The target was a DUF2442 domain-containing protein from Gammaproteobacteria: MKLQAFEHKKQYVFVLEFEDHSRVEADLSSLLADYVEPSAIKTAQIDPDWGCLMFKDGMVDIEPKTLYKFAMKNQ

The starting binder was a nanobody of 121 residues: QVQLQESGGGVVGPGGSLRLACAFSGRGFGRYNMAWFRQTPGEERDFVAAISRGGGYTSYGDFVEGRFTITRDNAKNTVNLQMNFLKPEDTADYYCAAFRGIVLEPVPFYWGQGTQVTVSS

The two are predicted to dock like this:
């Protein structure tokens, strides 16, 4: 389940769109806060090869299946 | 298959400089973060430096104190560690590593063979 697009809202809240066209607004703080400091949230991007959400130019990668599962639980 | 080969180690006096190189062979160099670690006999490996896939993020172990610089050249598939103002405490085997920072998974490291740095008076 690859991530197709995202929109950063505030703090650790993201709107995530997956390849199945599902669209979820989720608070990712419990997933990300230990790995991504607030000042680095703006570094969010999608790896075009893997479809993972990544931060800090690849120092923090979230596999798409992990992201989807977490987002659905924290909607 | 990922293989890493370090070079550039040697013997140098205190206050001297060395430039280590790590040659990456295999596919996907640009998909890996790269790091240097060091180890003395009987000790665990110590983190020295890391650089993100595109080179935009670097981090250093506290003992580096601004003396070392990690760089990468994705066109040549190489990583370098410029080491300045070397101290006897910097004597160790230096290892190159490639890794991905996957959240909630064990982070896989691919390791080189190591290159010895000796700082002696």
């Amino acid at each position: 389940m690859k991530l197709q697009a995202f929109e950063h809202k505030k703090q650790y809240v993201f709107v995530l769109e997956f390849e199945d066209h599902s669209r979820v607004e989720a608070d990712l703080s419990s997933l990300l806060a230990d790995y991504v400091e607030p000042s680095a949230i703006k570094t969010a991007q999608i790896d075009p090869d893997w479809g993972c959400l990544m931060f800090k130019d690849g120092m923090v990668d979230i596999e798409p299946k992990t992201l989807y599962k977490f987002a659905m639980k924290n909607q | 298959q990922v293989q890493l080969q370090e070079s550039g180690g040697g013997v140098v006096g205190p206050g001297g400089s060395l430039r280590l190189a790590c040659a990456f062979s295999g596919r996907g160099f640009g998909r890996y973060n790269m790091a240097w670690f060091r180890q003395t006999p009987g000790e665990e490996r110590d983190f020295v430096a890391a650089i993100s896939r595109g080179g935009g993020y670097t981090s250093y172990g506290d003992f580096v104190e601004g003396r070392f610089t990690i760089t990468r050249d994705n066109a040549k598939n190489t990583v370098n560690l410029q080491m300045n103002f070397l101290k006897p405490e910097d004597t160790a085997d230096y290892y190159c590593a490639a890794f991905r920072g996957i959240v909630l998974e064990p982070v896989p490291f691919y390791w080189g063979q190591g290159t010895q740095v000796t700082v002696s008076s």

Residues are numbered sequentially along each chain, not by an antibody scheme. All structures and binding effects described here were computed, and none was measured.

The site on the target was rich in acidic side chains, with Asp47 and Asp61 in strands and Asp49, Asp57 and Glu63 in loops. Trp50, Met59, Ile62 and the helical residues Leu31 and Tyr35 supplied hydrophobic surface. The binder's CDR1 reached target Asp49 and Trp50, its CDR2 wrapped around target Asp57, and its CDR3 paired backbone to backbone with target Asp61. Each candidate was made from the best design so far, called the parent sequence.

The first candidate carried R31K/R53Q/G56L/I102T, and the predicted effect on affinity was beneficial. Binder Lys31 kept the salt bridge to target Asp49, while Gln53 gave up the arginine's bridge to target Asp47. Leu56 added packing against target Asp57. Where Ile102 had only grazed the target, Thr102 hydrogen-bonded to its Asp61 and rested against its Glu63. A hydroxyl suits such acidic neighbours, although this candidate could not apportion credit among the changes. It became the parent sequence.

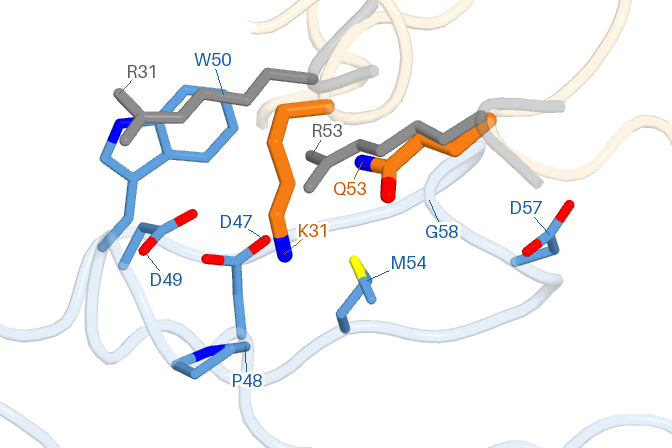
R53Q and R31K are shown near target Asp47, Asp49, Trp50 and Asp57, with old side chains gray, new ones orange and target residues blue. Each close-up shows one of several predicted models, with close polar atoms joined by dashes; the discussion ignores those that don't recur across predictions.

The N33D variant was computed to be strongly affinity-reducing. Binder Asn33 had hydrogen-bonded to the backbone of target Gly58 and lain against Met59; with aspartate, the binder could not be placed reliably. Aspartate has nearly the same shape, so the likely causes were the missing amide donor and a negative charge facing an acidic site.

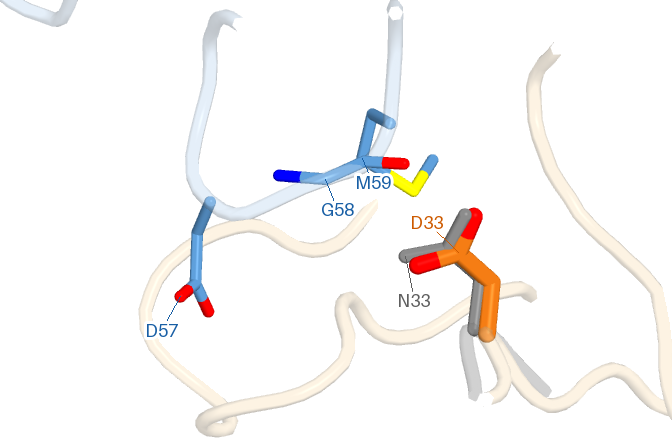
N33D is shown with target Asp57, Gly58 and Met59.

Compared with the parent sequence, the binder carrying S52D showed a large loss of predicted affinity. Its Ser52 had hydrogen-bonded to target Asp57 and touched Met59, whereas the variant yielded no dependable complex. A larger, charged group probably could not replace a small hydroxyl so close to a target carboxylate.

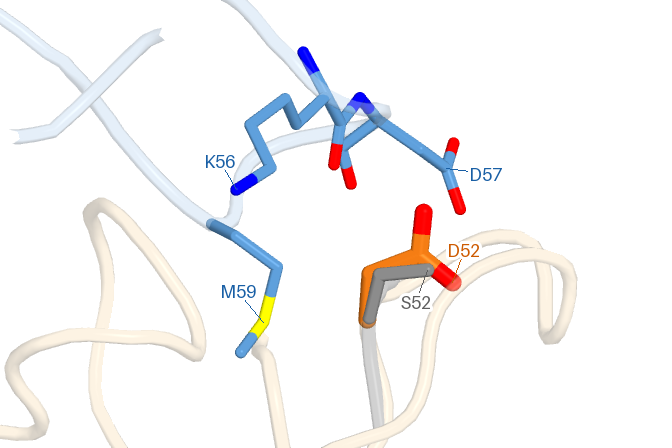
S52D is laid onto the parent's pose beside target Lys56, Asp57 and Met59.

For G101Y, the modelled effect on affinity was severely detrimental. Binder Gly101 had paired with the backbone of target Asp61. Tyrosine still bonded to that residue through its own backbone and added packing against target Cys52, Ile62, Glu63 and Pro64. Elsewhere, binder Thr102 gained bonds to the target backbone, but Arg100 lost its salt bridge to target Glu63 and Asn33 left target Met59. The bulky ring appeared to make room for itself at the expense of established contacts.

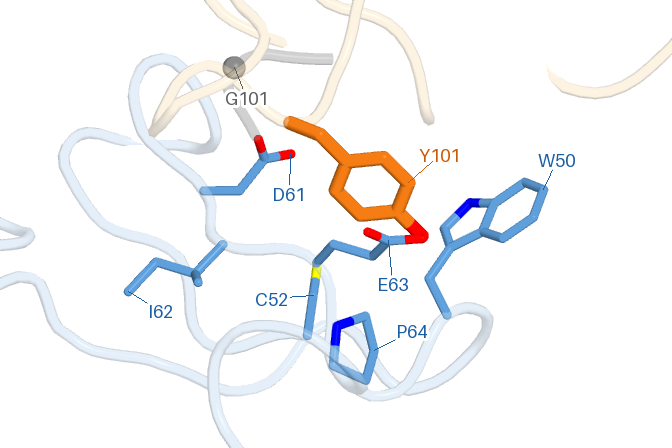
G101Y is shown near target Cys52, Asp61, Ile62, Glu63 and Pro64, with the old binder laid onto the new pose.

The I51T/L56D/R100Q/V107L candidate was predicted to reduce affinity. Binder Gln100 still lay against target Trp50 but lacked the arginine's salt bridges to Asp61 and Glu63, and binder Asp56 brought a negative charge beside target Asp57. Positions 51 and 107 made little or no target contact before or after. Poorer charge complementarity was a plausible explanation, and the parent sequence was retained.

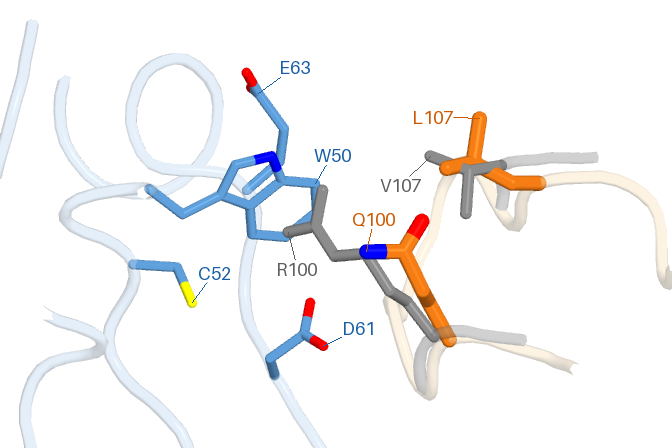
R100Q and V107L are shown with target Trp50, Asp61 and Glu63.

Relative to the parent sequence, the binder carrying P108K showed a gain in computed affinity. Neither proline nor lysine contacted the target steadily, so direct contacts did not explain the result. Elsewhere, binder Lys31 gained a salt bridge to target Asp47, and Val103 gained packing against target Leu31. Altered loop geometry or the added positive charge may have contributed. The change was carried forward.

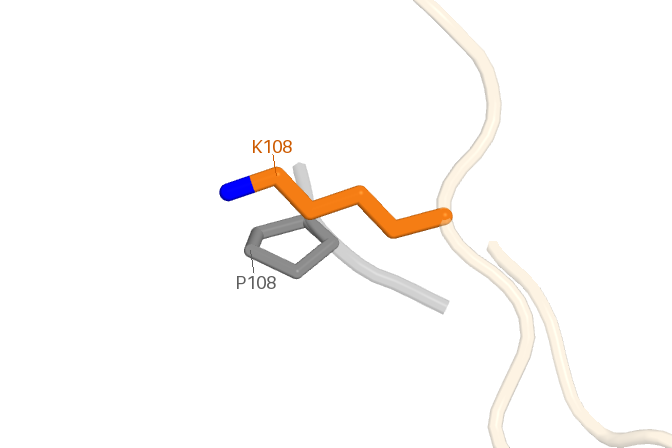
P108K is shown with no target residue near enough to be drawn.

N33D was tried again in the new parent sequence, and its expected effect on affinity was strongly detrimental. A complex in which binder Asn33 engaged the backbone of target Gly58 and the side of Met59 again gave way to an uncertain one. The added lysine at position 108 did not rescue the change.

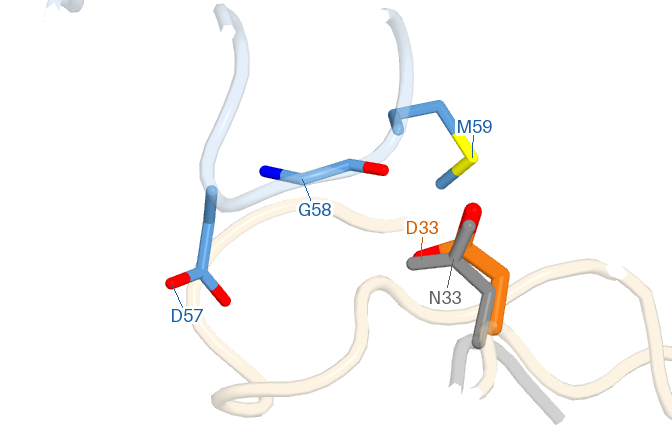
N33D is shown beside target Asp57, Gly58 and Met59.

In the modelled complex, T102V was an affinity-reducing change. Binder Thr102 had hydrogen-bonded to target Asp61 and packed against Glu63, while valine scarcely reached either. Because valine is about the size of threonine, with a methyl in place of the hydroxyl, the comparison pointed to the hydroxyl as the useful feature. Threonine stayed.

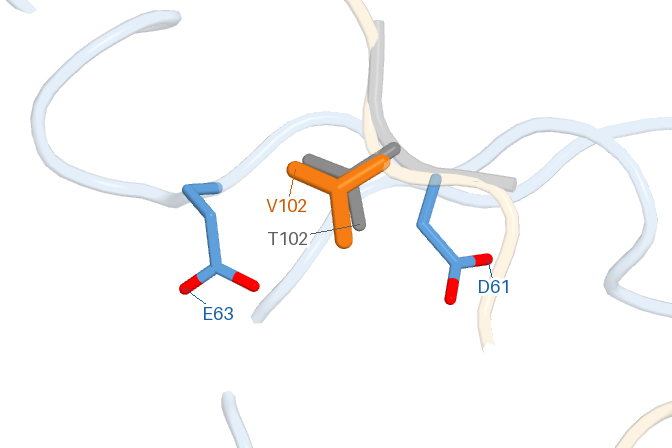
T102V is shown with target Asp61 and Glu63.

The binder carrying F99I fell far below the parent sequence in predicted affinity. Its Phe99 had rested on target Met59, and with isoleucine no trustworthy pose emerged. Aromatic rings pack well against methionine, but the shorter, branched side chain might equally have disturbed the base of CDR3.

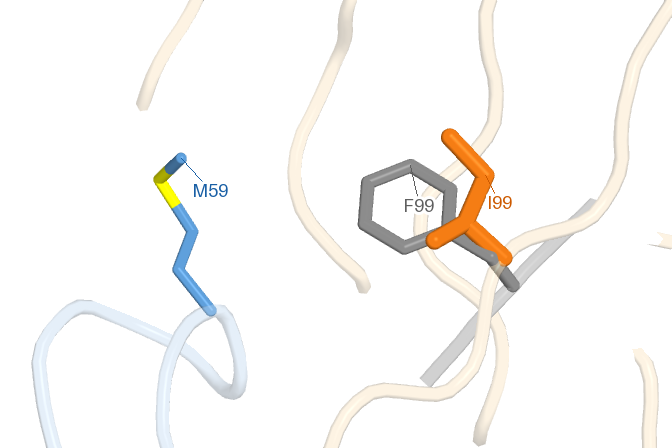
F99I is shown next to target Met59.

The computed effect of K31T/N33G/Y57R/E105R on affinity was highly detrimental. In the parent, Lys31 formed salt bridges to target Asp47 and Asp49, Asn33 bonded to target Gly58, and Tyr57 covered target Lys56 and Asp57. Replacing binder Glu105 might have relieved repulsion from target Glu63, but the candidate had no reliable pose, and the loss could not be assigned to any one change.

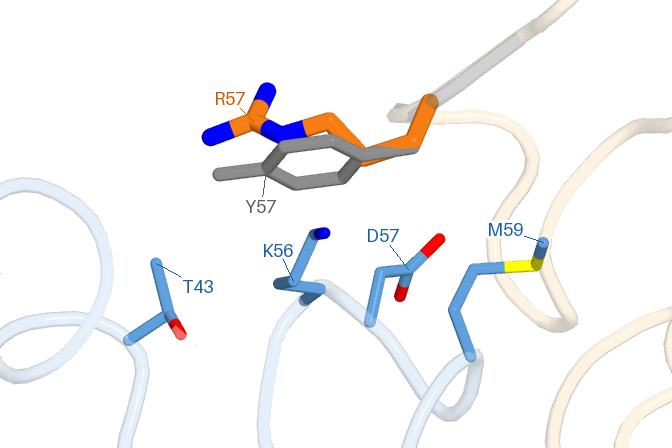
Y57R is laid onto the parent's pose near target Thr43, Lys56 and Asp57.

The G54Y/L56I/F99W/E105I variant was predicted to be affinity-reducing. Binder Tyr54 added packing against target Met54 and Asp57, Ile56 and Trp99 preserved their predecessors' contacts, and Ile105 removed the like charge near target Glu63. Binder Gln53 also gained a hydrogen bond to target Asp47, but Arg100 lost its salt bridge to target Glu63. That loss may have outweighed the gains, although the contacts gave no clear explanation.

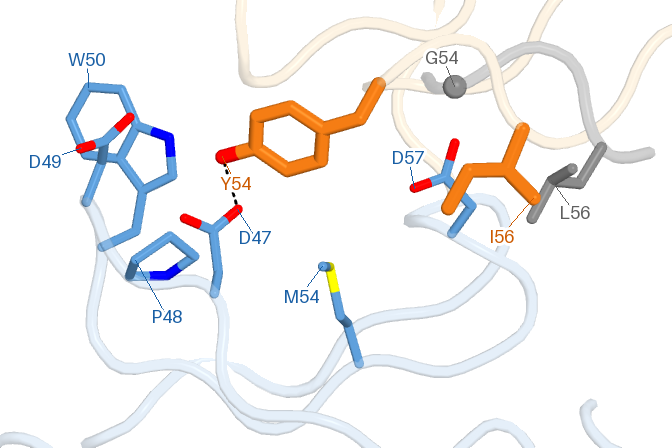
G54Y and L56I are shown with target Asp47, Met54 and Asp57.

Against the parent sequence, the binder carrying G101N showed a gain in modelled affinity. Asn101 kept the glycine's backbone pairing with target Asp61. The backbone of binder Leu104 gained a hydrogen bond to target Tyr35, while Phe99 eased away from target Met59. The benefit therefore seemed indirect: asparagine, smaller than the tyrosine tried earlier, may have adjusted the loop without disrupting its salt bridges. This candidate became the parent sequence.

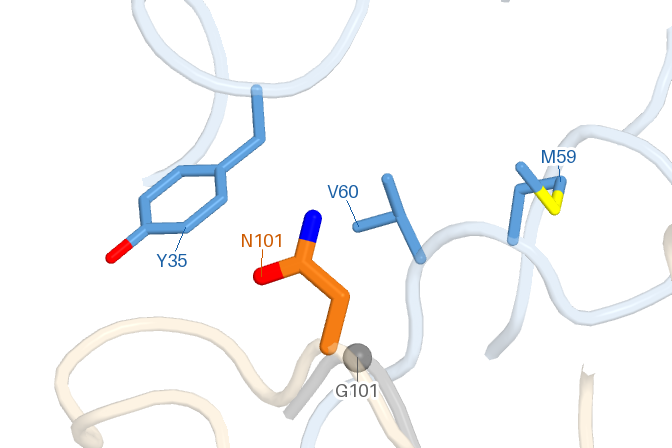
G101N is shown with target Tyr35, Met59 and Val60.

For S52K/Q53K/G55K/V103L, the predicted effect on affinity was strongly detrimental. Binder Ser52, Gln53 and Gly55 had all hydrogen-bonded to target Asp57, and Val103 had nestled among target Leu31, Tyr35 and Ile62. The variant could not be positioned with confidence. Although lysines complemented the site's charge, they may have crowded the CDR2 turn, and leucine may have fitted the hydrophobic patch less well.

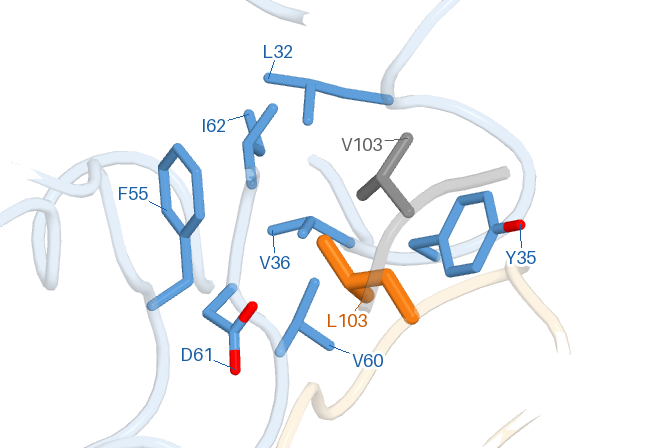
V103L is laid onto the parent's pose near target Leu32, Tyr35 and Ile62.

The K31L/G55D/F99Y/L104H variant was computed to reduce affinity greatly. Leucine at binder position 31 still touched target Asp49 and Trp50 but could form no salt bridges. Binder His104 kept the backbone bond to target Tyr35 but lost the packing against target Leu31. Binder Asp55 retained its backbone bond to target Asp57, and Tyr99, like the phenylalanine, only brushed target Met59. Lost charge pairing and lost hydrophobic contact probably both contributed.

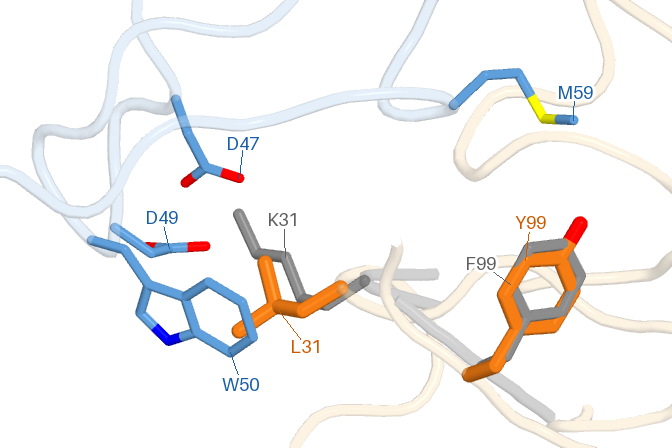
K31L and F99Y are shown with target Asp47, Asp49, Trp50 and Met59.

Compared with the parent sequence, the binder carrying N33H showed a large loss of expected affinity. Histidine kept the asparagine's bond to the backbone of target Gly58 and added another to that of Met59. However, binder Lys31 lost its salt bridges to target Asp47 and Asp49, suggesting that the larger ring gained local contacts by displacing CDR1.

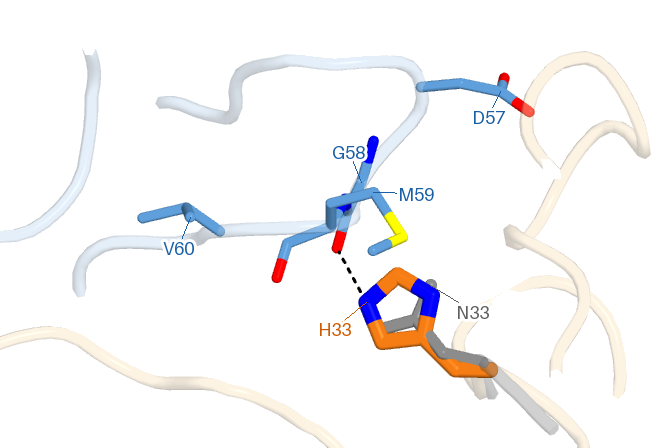
N33H is shown with target Gly58, Met59 and Val60.

The modelled effect of S52R/R100I/L104I/E105D on affinity was severely detrimental, and no credible pose was found. The changes removed the Ser52 hydroxyl that bonded to target Asp57 and the Arg100 charge that paired with target Asp61 and Glu63. They also reshaped the side chain that had lain against target Leu31, while leaving binder position 105 acidic. Their separate costs remained unknown, and the parent sequence stood.

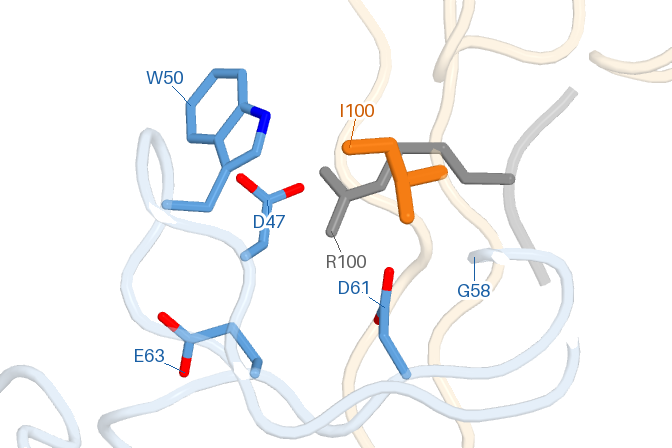
R100I is shown with target Trp50, Asp61 and Glu63.

The best design overall carried R31K/R53Q/G56L/G101N/I102T/P108K. Its interface was modelled with confidence, and it was predicted to bind far better than the starting nanobody.

Its sequence was: QVQLQESGGGVVGPGGSLRLACAFSGRGFGKYNMAWFRQTPGEERDFVAAISQGGLYTSYGDFVEGRFTITRDNAKNTVNLQMNFLKPEDTADYYCAAFRNTVLEPVKFYWGQGTQVTVSS

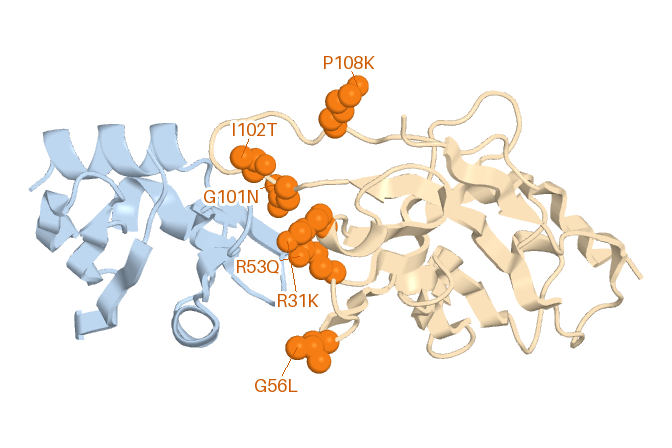
The final complex is shown with the target pale blue, the binder pale orange and the side chains that differ from the start as orange spheres.

Taken together, the predictions favored a binder that met this target's carboxylates with well-placed positive charges and hydrogen-bond donors. Binder Lys31 paired with target Asp47 and Asp49, Arg100 with target Asp61 and Glu63, and the Thr102 hydroxyl with target Asp61. A small serine at position 52 and the backbone of residues 53 to 56 held target Asp57, while the compact, neutral Asn33 served the backbone of target Gly58. Aliphatic Val103 and Leu104 covered the hydrophobic patch around target Leu31. Phenylalanine at binder position 99, asparagine at 101 and lysine at 108 were also preferred, perhaps for their influence on CDR3.

The predictions disfavored acidic or larger residues at binder positions 33 and 52, isoleucine at 99, a bulky ring at 101 and removal of the hydroxyl at 102. Candidates that gave up salt bridges from Lys31 or Arg100 consistently fared worse, even when they gained contacts elsewhere.